Interviewer: The target is Cmr5, a CRISPR type III-B/RAMP module-associated protein from Ignavibacteria: MNKKVNQQIPKALEAIKTSKMANDDNIVDKEFKGYIASMGASIIQSGLIATLAFYSNEQSQAKKRLNLLRAIMLLIDSTSDKELLNYVLSNTNNGTNKIEIDKFEKNISTSLVALKLALRTFKQKEL

The starting antibody Fv, numbered sequentially along its heavy (HC) and light (LC) chains: VH: EVQLQESGAELVRPGTSVKMSCKAAGYDFAYHYIGWVKQRPGHGLEWIGDIYPGSGDANYNEKFKGKATLTADTSSSTAYMQLSSLTSEDSALYYCARARWAIKEVLAYWGQGTLVTVSA VL: DIVMTQSPASLSASVGETVTITCRASENVDFFLTWYQQKQGKSPQLLVYNAKTLFEGVPSRFSGSGSGTQFSLKINSLQPEDFGSYYCQHYHSEPYTFGTGTKLEIK

Backbone model:
Amino acid sequence: MNKKVNQQIPKALEAIKTSKMANDDNIVDKEFKGYIASMGASIIQSGLIATLAFYSNEQSQAKKRLNLLRAIMLLIDSTSDKELLNYVLSNTNNGTNKIEIDKFEKNISTSLVALKLALRTFKQKEL
Amino acid sequence: EVQLQESGAELVRPGTSVKMSCKAAGYDFAYHYIGWVKQRPGHGLEWIGDIYPGSGDANYNEKFKGKATLTADTSSSTAYMQLSSLTSEDSALYYCARARWAIKEVLAYWGQGTLVTVSA
Amino acid sequence: DIVMTQSPASLSASVGETVTITCRASENVDFFLTWYQQKQGKSPQLLVYNAKTLFEGVPSRFSGSGSGTQFSLKINSLQPEDFGSYYCQHYHSEPYTFGTGTKLEIK
Repeated sequence: MNKKVNQQIPKALEAIKTSKMANDDNIVDKEFKGYIASMGASIIQSGLIATLAFYSNEQSQAKKRLNLLRAIMLLIDSTSDKELLNYVLSNTNNGTNKIEIDKFEKNISTSLVALKLALRTFKQKEL
Repeated sequence: EVQLQESGAELVRPGTSVKMSCKAAGYDFAYHYIGWVKQRPGHGLEWIGDIYPGSGDANYNEKFKGKATLTADTSSSTAYMQLSSLTSEDSALYYCARARWAIKEVLAYWGQGTLVTVSA
Repeated sequence: DIVMTQSPASLSASVGETVTITCRASENVDFFLTWYQQKQGKSPQLLVYNAKTLFEGVPSRFSGSGSGTQFSLKINSLQPEDFGSYYCQHYHSEPYTFGTGTKLEIK
């Protein structure tokens, strides 16, 4: 287990509540494990910007995926008011700064693992 | 710059309905929650509900279910609230406010308010 | 509904003083608490969220503290522009209720 992941777990617990991935009774839908895995795979296969663009364009039934993006934003920069894709674009010269893109990929991948681990502490709900 | 411009004051009769608007500018309207808050003169603030404009999904304070209806039109960047079956207790100042993106319950940018007066 | 009770209901203080406003929740709200300032005839303005985090542009003389059921807003070195009403609001669960309010009057 990565030391950076362990350091993020307390913030990930808060982010799950604050983003409303967990409901008022601290219950999470089992779908979030799948959403985390799918996003992680897409970052590897298609890159960060393409993955965030895909997740940011989700229609009304993708509201749960948006809550995952909100939780990631809280882990990356809890003081920012920017939507996650726009945050990344504005800090990477619209995705052309490869050094900054690589930093974001690493940070967001760490956040996804921390969220996956933190989810284990919540009661799960079937679809 | 985030701006929310609410519709003008309303003088209405009991038993009627009123629909007020909240026009947004300076941000991507579809992706930020809009909350609605009631304030009566000399009283505190009450959370009415919120709406996610991109999906049209609304959440309501149970006290306002059946009283308030929240809608949004992303093509005009405008959120709406309709109040039905008006009584004197509905006389109040009504605010719309845009939440922070990652924390939908935290209302960061407020409109100027719409004054509703219910009078026989 | 979670009831949010503020004290004092009103308070008078002089410029330069330090004041503390309290907010009590009837149930645990963790850290999910905001503070708003409303000057006379104006819309509310966000001061603090997550109990302790200052919103962008808010002077550092403001600070929030507390968790669970007991919260405070402290204003160090009170300025004339701090006159107005202050409201807490929890957002732990729906409905997101506001506190009863505290009116701060400058002597």

Designer: Every structure and binding verdict here is computed rather than measured.

Interviewer: True or false: HC E105A with LC S93T is predicted to favor binding.

Designer: False; it strongly disfavors it. HC Glu105 in CDR-H3 starts out grazing the target's Thr18 and Lys20, while LC Ser93 rests against its Asp24. The variant has no reliable pose, so contacts cannot explain the drop.

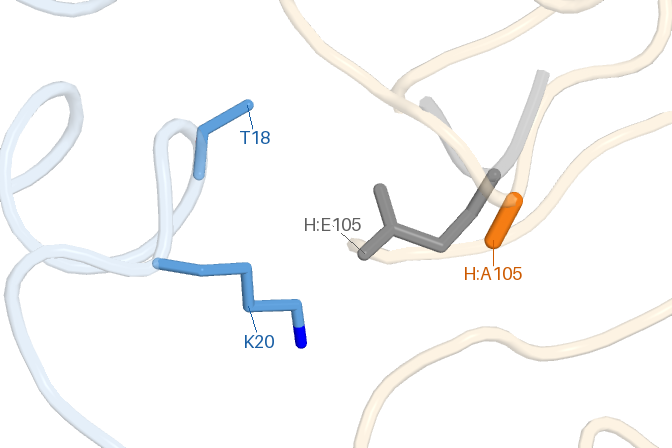
HC E105A overlaid on the earlier pose near Thr18 and Lys20, with the old side chain gray, the new orange and target residues blue. In every panel, a dashed line is a polar contact in that particular model; the text follows the consensus of the predictions, so the two can differ.

Interviewer: Rate HC Y52W/R98H with LC Y91F/Y96I.

Designer: Neutral, by prediction. HC Trp52 keeps the tyrosine's contact with target Leu66 and adds Arg70, but HC His98 reduces a salt bridge with target Asp81 to a hydrogen bond. Gains and losses may cancel. Both LC positions stay peripheral.

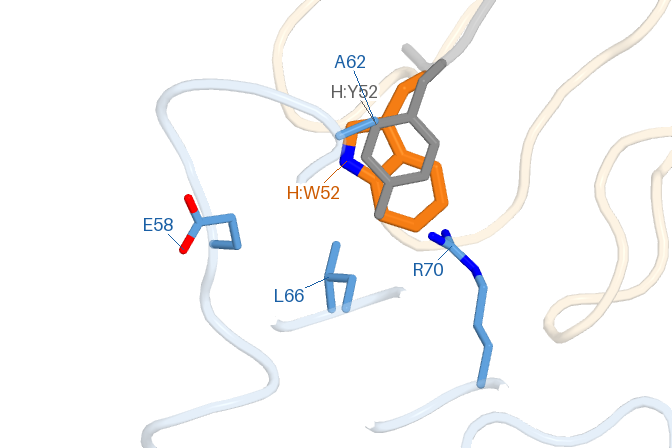
HC Y52W near target Leu66 and Arg70.

Interviewer: Claim: HC A99Y with LC D30E should bind about as well as the starting design.

Designer: False; it is predicted to bind far worse. HC Ala99 skims target Asp81, and LC Asp30 pairs with target Lys17. The bulky tyrosine might crowd CDR-H3, but without a dependable pose, neither mutation can be singled out.

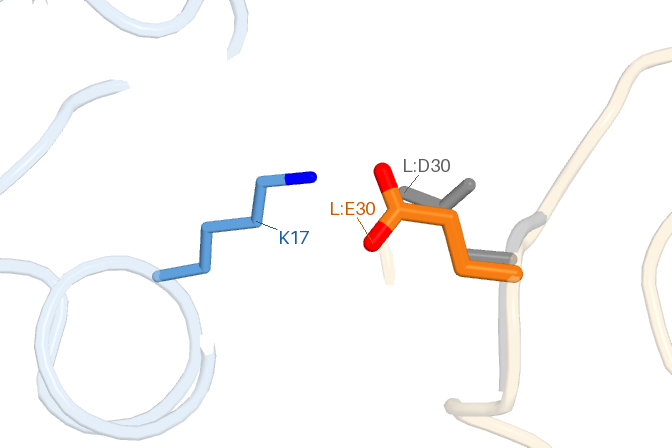
LC D30E overlaid on the earlier pose beside target Lys17.

Interviewer: I need something at least as good as the running best. Does HC H32Y/I103V clear that bar?

Designer: Yes, it is predicted to surpass it, and becomes the running best. In CDR-H1, His32 only brushes target Asp81, whereas the longer Tyr32 hydrogen-bonds to the backbone of Asp81 and Glu83. That may outweigh the smaller HC Val103 losing target Leu74 while keeping Thr18.

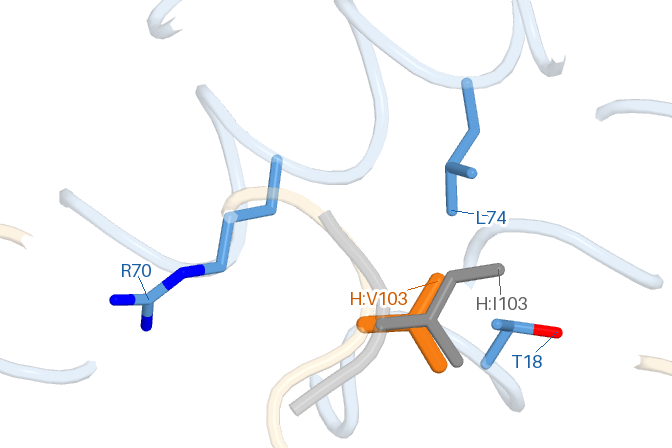
HC I103V near target Thr18 and Leu74.

Interviewer: Would HC Y32H/D57S/V103I with LC F31Y bind weaker or stronger?

Designer: Probably neither; the predictions are roughly equal, so the running best stays. This undoes the previous step and removes HC Asp57's salt bridge to target Lys63. LC Tyr31 may compensate, adding hydrogen bonds to target Thr18 and the Glu14 backbone.

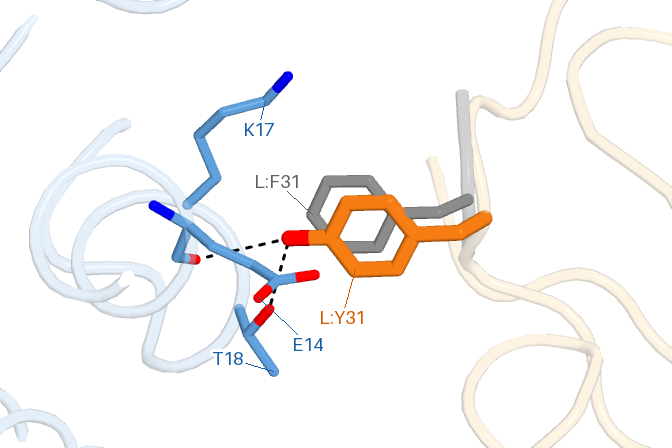
LC F31Y beside target Glu14 and Thr18.

Interviewer: True or false: HC D57S with LC F31Q should favor binding.

Designer: False; the prediction is worse. HC Ser57 offers target Lys63 a hydrogen bond in place of the salt bridge. LC Gln31 still lies against target Glu14, but lacks both the aromatic ring and the bonds tyrosine makes, so perhaps nothing compensates.

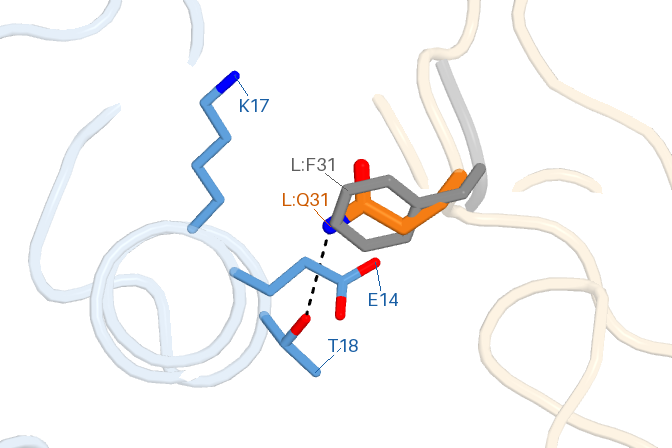
LC F31Q beside target Glu14, Lys17 and Thr18.

Interviewer: Rate HC P53V with LC T53W.

Designer: Beneficial in the model, and both carry forward. In CDR-L2, Thr53 makes no lasting contact, while the much larger Trp53 leans on target Lys11 and hydrogen-bonds to Glu14. LC Tyr49 also settles against target Leu74 and Ser78. HC position 53 makes no stable contact either way, so the tryptophan is the likelier cause.

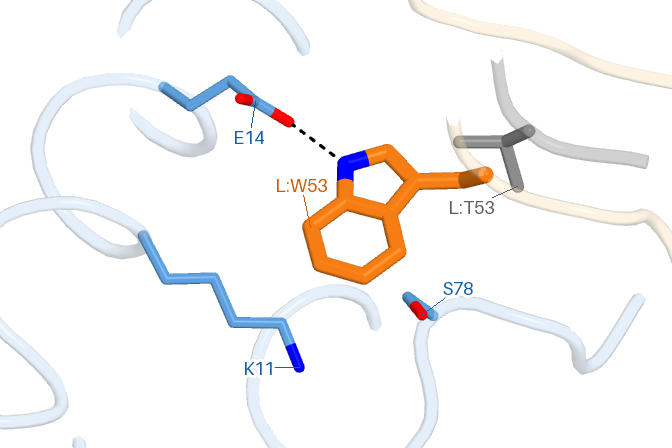
LC T53W near target Lys11, Glu14 and Ser78.

Interviewer: Claim: HC S55D with LC F55A should bind about as well as the running best.

Designer: False; it is predicted to bind better, and takes over. Unlike the serine, HC Asp55 engages the target, forming a salt bridge with Lys63. LC Ala55 gives up the phenylalanine's contact with target Asp81, but HC Arg100 now lies against that residue and regains a bond to the Thr79 backbone. Either mutation could be responsible.

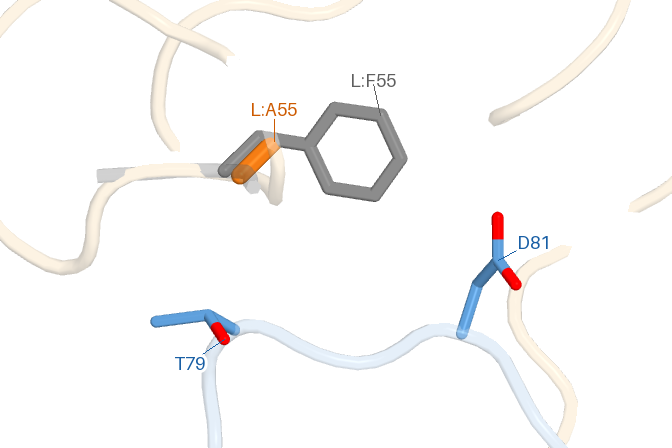
LC F55A near target Thr79 and Asp81.

Interviewer: Does HC W101Q with LC L54N at least match the running best?

Designer: No, its predicted binding falls far short. HC Trp101 in CDR-H3 nestles among target Leu69, Arg70, Met73, Lys82, Glu83 and Leu84. Glutamine makes backbone hydrogen bonds but retains only Glu83 of that packing, probably leaving a hydrophobic pocket unfilled. LC position 54 remains marginal.

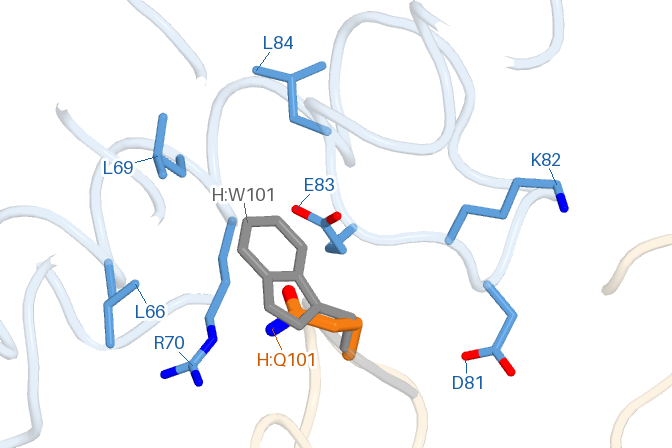
HC W101Q among target Leu69, Arg70, Glu83 and Leu84.

Interviewer: Weaker or stronger with HC D28T/K104P?

Designer: Roughly equal, as modelled, so neither is kept. HC Thr28 loses the aspartate's hydrogen bond to target Asn86, and HC Pro104 just grazes target Arg70, where lysine has no stable contact. HC Asp57's salt bridge also goes, perhaps offset by new packing on target Asp81 and Glu83.

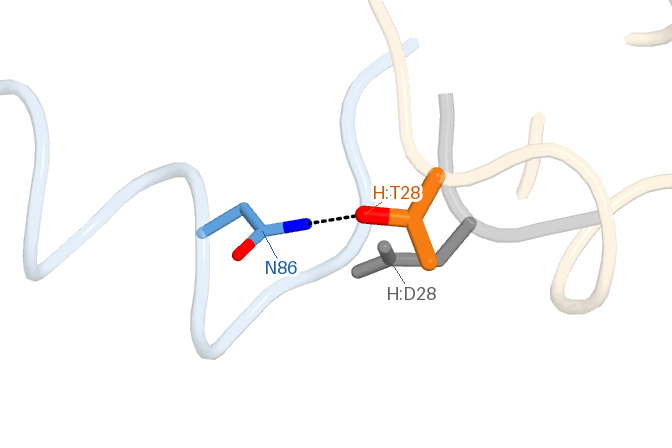
HC D28T beside target Asn86.

Interviewer: True or false: LC N50G/K52L should favor binding.

Designer: False; predicted binding is much worse. LC Asn50 hydrogen-bonds to target Thr18, and LC Lys52 pairs with target Glu14. Glycine and leucine supply neither interaction, and LC Asp30's bridge to target Lys17 disappears too. This charged helix seems to need polar partners.

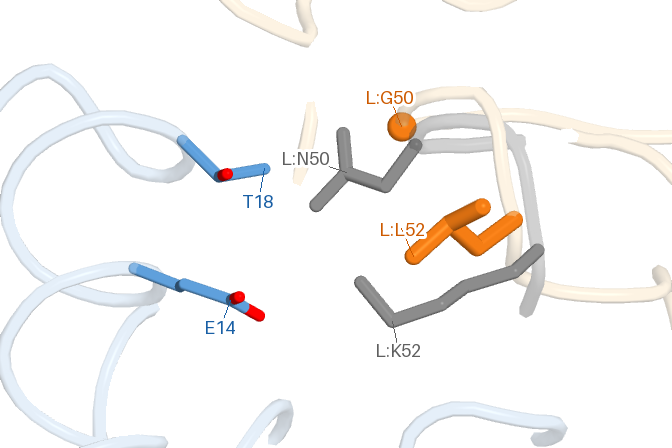
LC N50G/K52L near target Glu14 and Thr18.

Interviewer: Rate HC D28N/W101K.

Designer: Harmful, the prediction says. HC Lys101 finds a salt bridge with target Glu58, but abandons most of the tryptophan's packing and puts positive charge near target Arg70. HC Asn28 also loses target Asn86. An ion pair appears a poor substitute for filling the pocket.

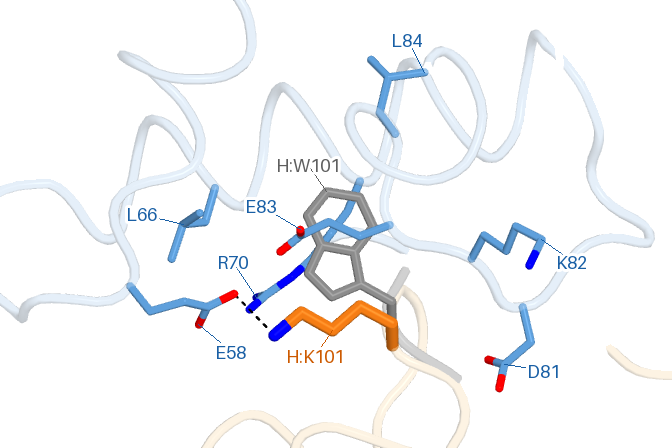
HC W101K near target Glu58, Arg70 and Leu84.

Interviewer: Claim: HC D28T/A30T/D55Q with LC H92K should bind about as well as the running best.

Designer: False; it is predicted to bind better, and all four are kept. The mutated residues hardly explain it: each only brushes the target, and HC positions 28 and 55 lose their bonds to target Asn86 and Lys63. New packing of HC Tyr31 on target Glu83 and HC Ala108 on Asp81 may help, though both also appear with D28T/K104P, which brings no gain.

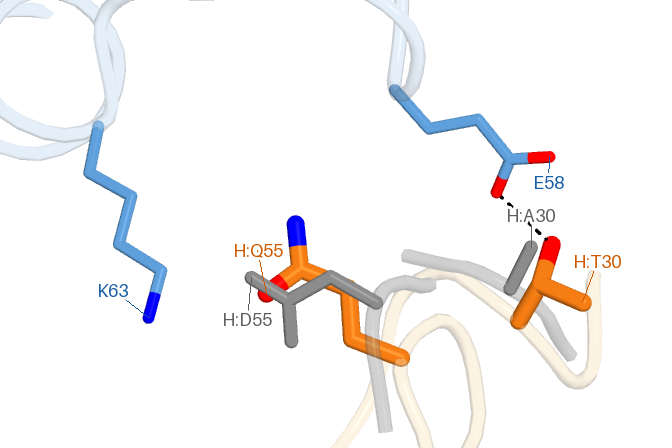
HC A30T/D55Q near target Glu58 and Lys63.

Interviewer: Does HC Y32E with LC Y49W reach the bar set by that running best?

Designer: No, it is predicted to fall far below. HC Glu32 loses the tyrosine's bond to the target's Glu83 backbone and brings negative charge toward an acidic loop. At the LC framework position 49, tryptophan still covers target Leu74 and Ser78 but drops the bond to Ser78's backbone. Both tyrosine hydroxyls may matter.

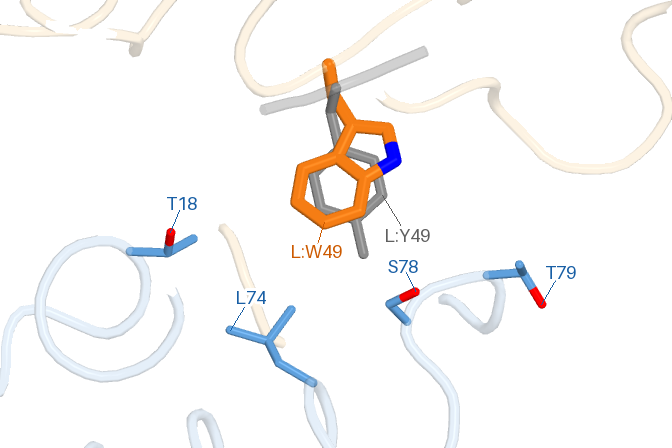
LC Y49W beside target Leu74 and Ser78.

Interviewer: Would HC W101K/A102Y bind weaker or stronger?

Designer: Far weaker, by prediction. HC Lys101 again reaches target Glu58 and gives up the pocket. HC Tyr102 keeps the alanine's contact with target Arg70 and swaps Leu74 for Met73 and Glu83, but this neighboring ring apparently cannot replace the tryptophan.

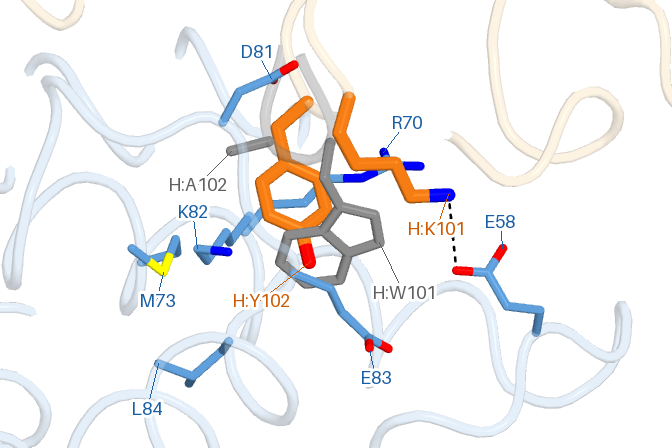
HC W101K/A102Y near target Glu58, Arg70, Met73 and Glu83.

Interviewer: True or false: HC T30A with LC W53K should favor binding.

Designer: False; it is strongly disfavored in the model, and the pose changes. HC Ala30 moves closer to target Glu58, but LC Lys53 holds none of the tryptophan's contacts with target Lys11, Glu14, Leu74 and Ser78. Losing that broad ring is the likelier cause.

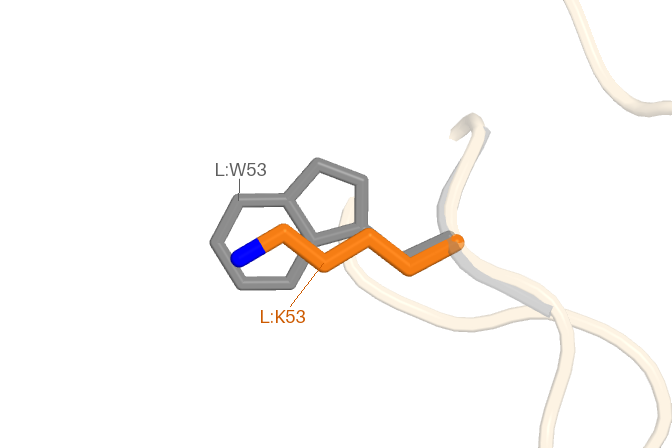
LC W53K, with the old binder overlaid on the new pose and no target residue close enough to draw.

Interviewer: Which design comes out best overall?

Designer: The one carrying HC D28T/A30T/H32Y/P53V/S55Q/I103V and LC T53W/F55A/H92K. It has a confidently modelled interface and far better predicted binding than the start: VH: EVQLQESGAELVRPGTSVKMSCKAAGYTFTYYYIGWVKQRPGHGLEWIGDIYVGQGDANYNEKFKGKATLTADTSSSTAYMQLSSLTSEDSALYYCARARWAVKEVLAYWGQGTLVTVSA VL: DIVMTQSPASLSASVGETVTITCRASENVDFFLTWYQQKQGKSPQLLVYNAKWLAEGVPSRFSGSGSGTQFSLKINSLQPEDFGSYYCQHYKSEPYTFGTGTKLEIK

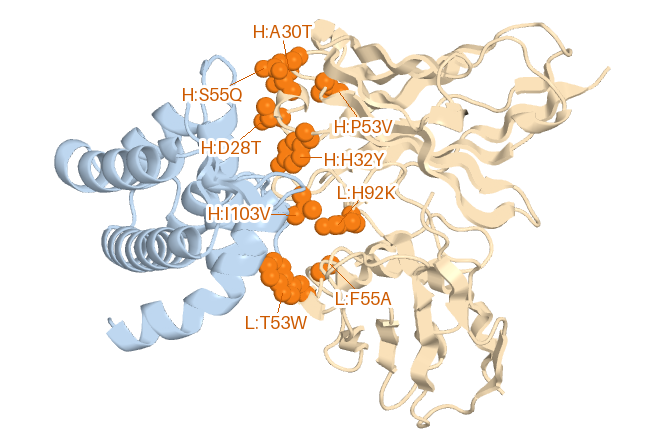
The whole final complex, with the target pale blue, the binder pale orange and side chains differing from the start as orange spheres.

Interviewer: What does this target want from a binder?

Designer: The predictions favor two tryptophan anchors: HC Trp101 in the pocket around target Leu69, Met73 and Leu84, and LC Trp53 spanning target Lys11, Glu14, Leu74 and Ser78. Compact HC Ala102 and Val103 also cover Leu74.

Along the target's loop from Ser78 to Glu83, they favor hydrogen-bond donors: HC Tyr32, HC Arg100 and LC Tyr49 bond to its backbone, and HC Arg98 pairs with Asp81. Elsewhere, complementary charges match LC Lys52 to target Glu14, LC Asp30 to Lys17, HC Glu105 to Lys20 and HC Asp57 to Lys63, though that last pair can be lost without a net cost. LC Asn50 adds a bond to target Thr18.

Most of these roles are inferred from combined mutations. Still, the predictions argue against replacing either tryptophan with a flexible polar residue, stripping the polar contacts from CDR-L2, or giving up the tyrosines that grip the target's backbone.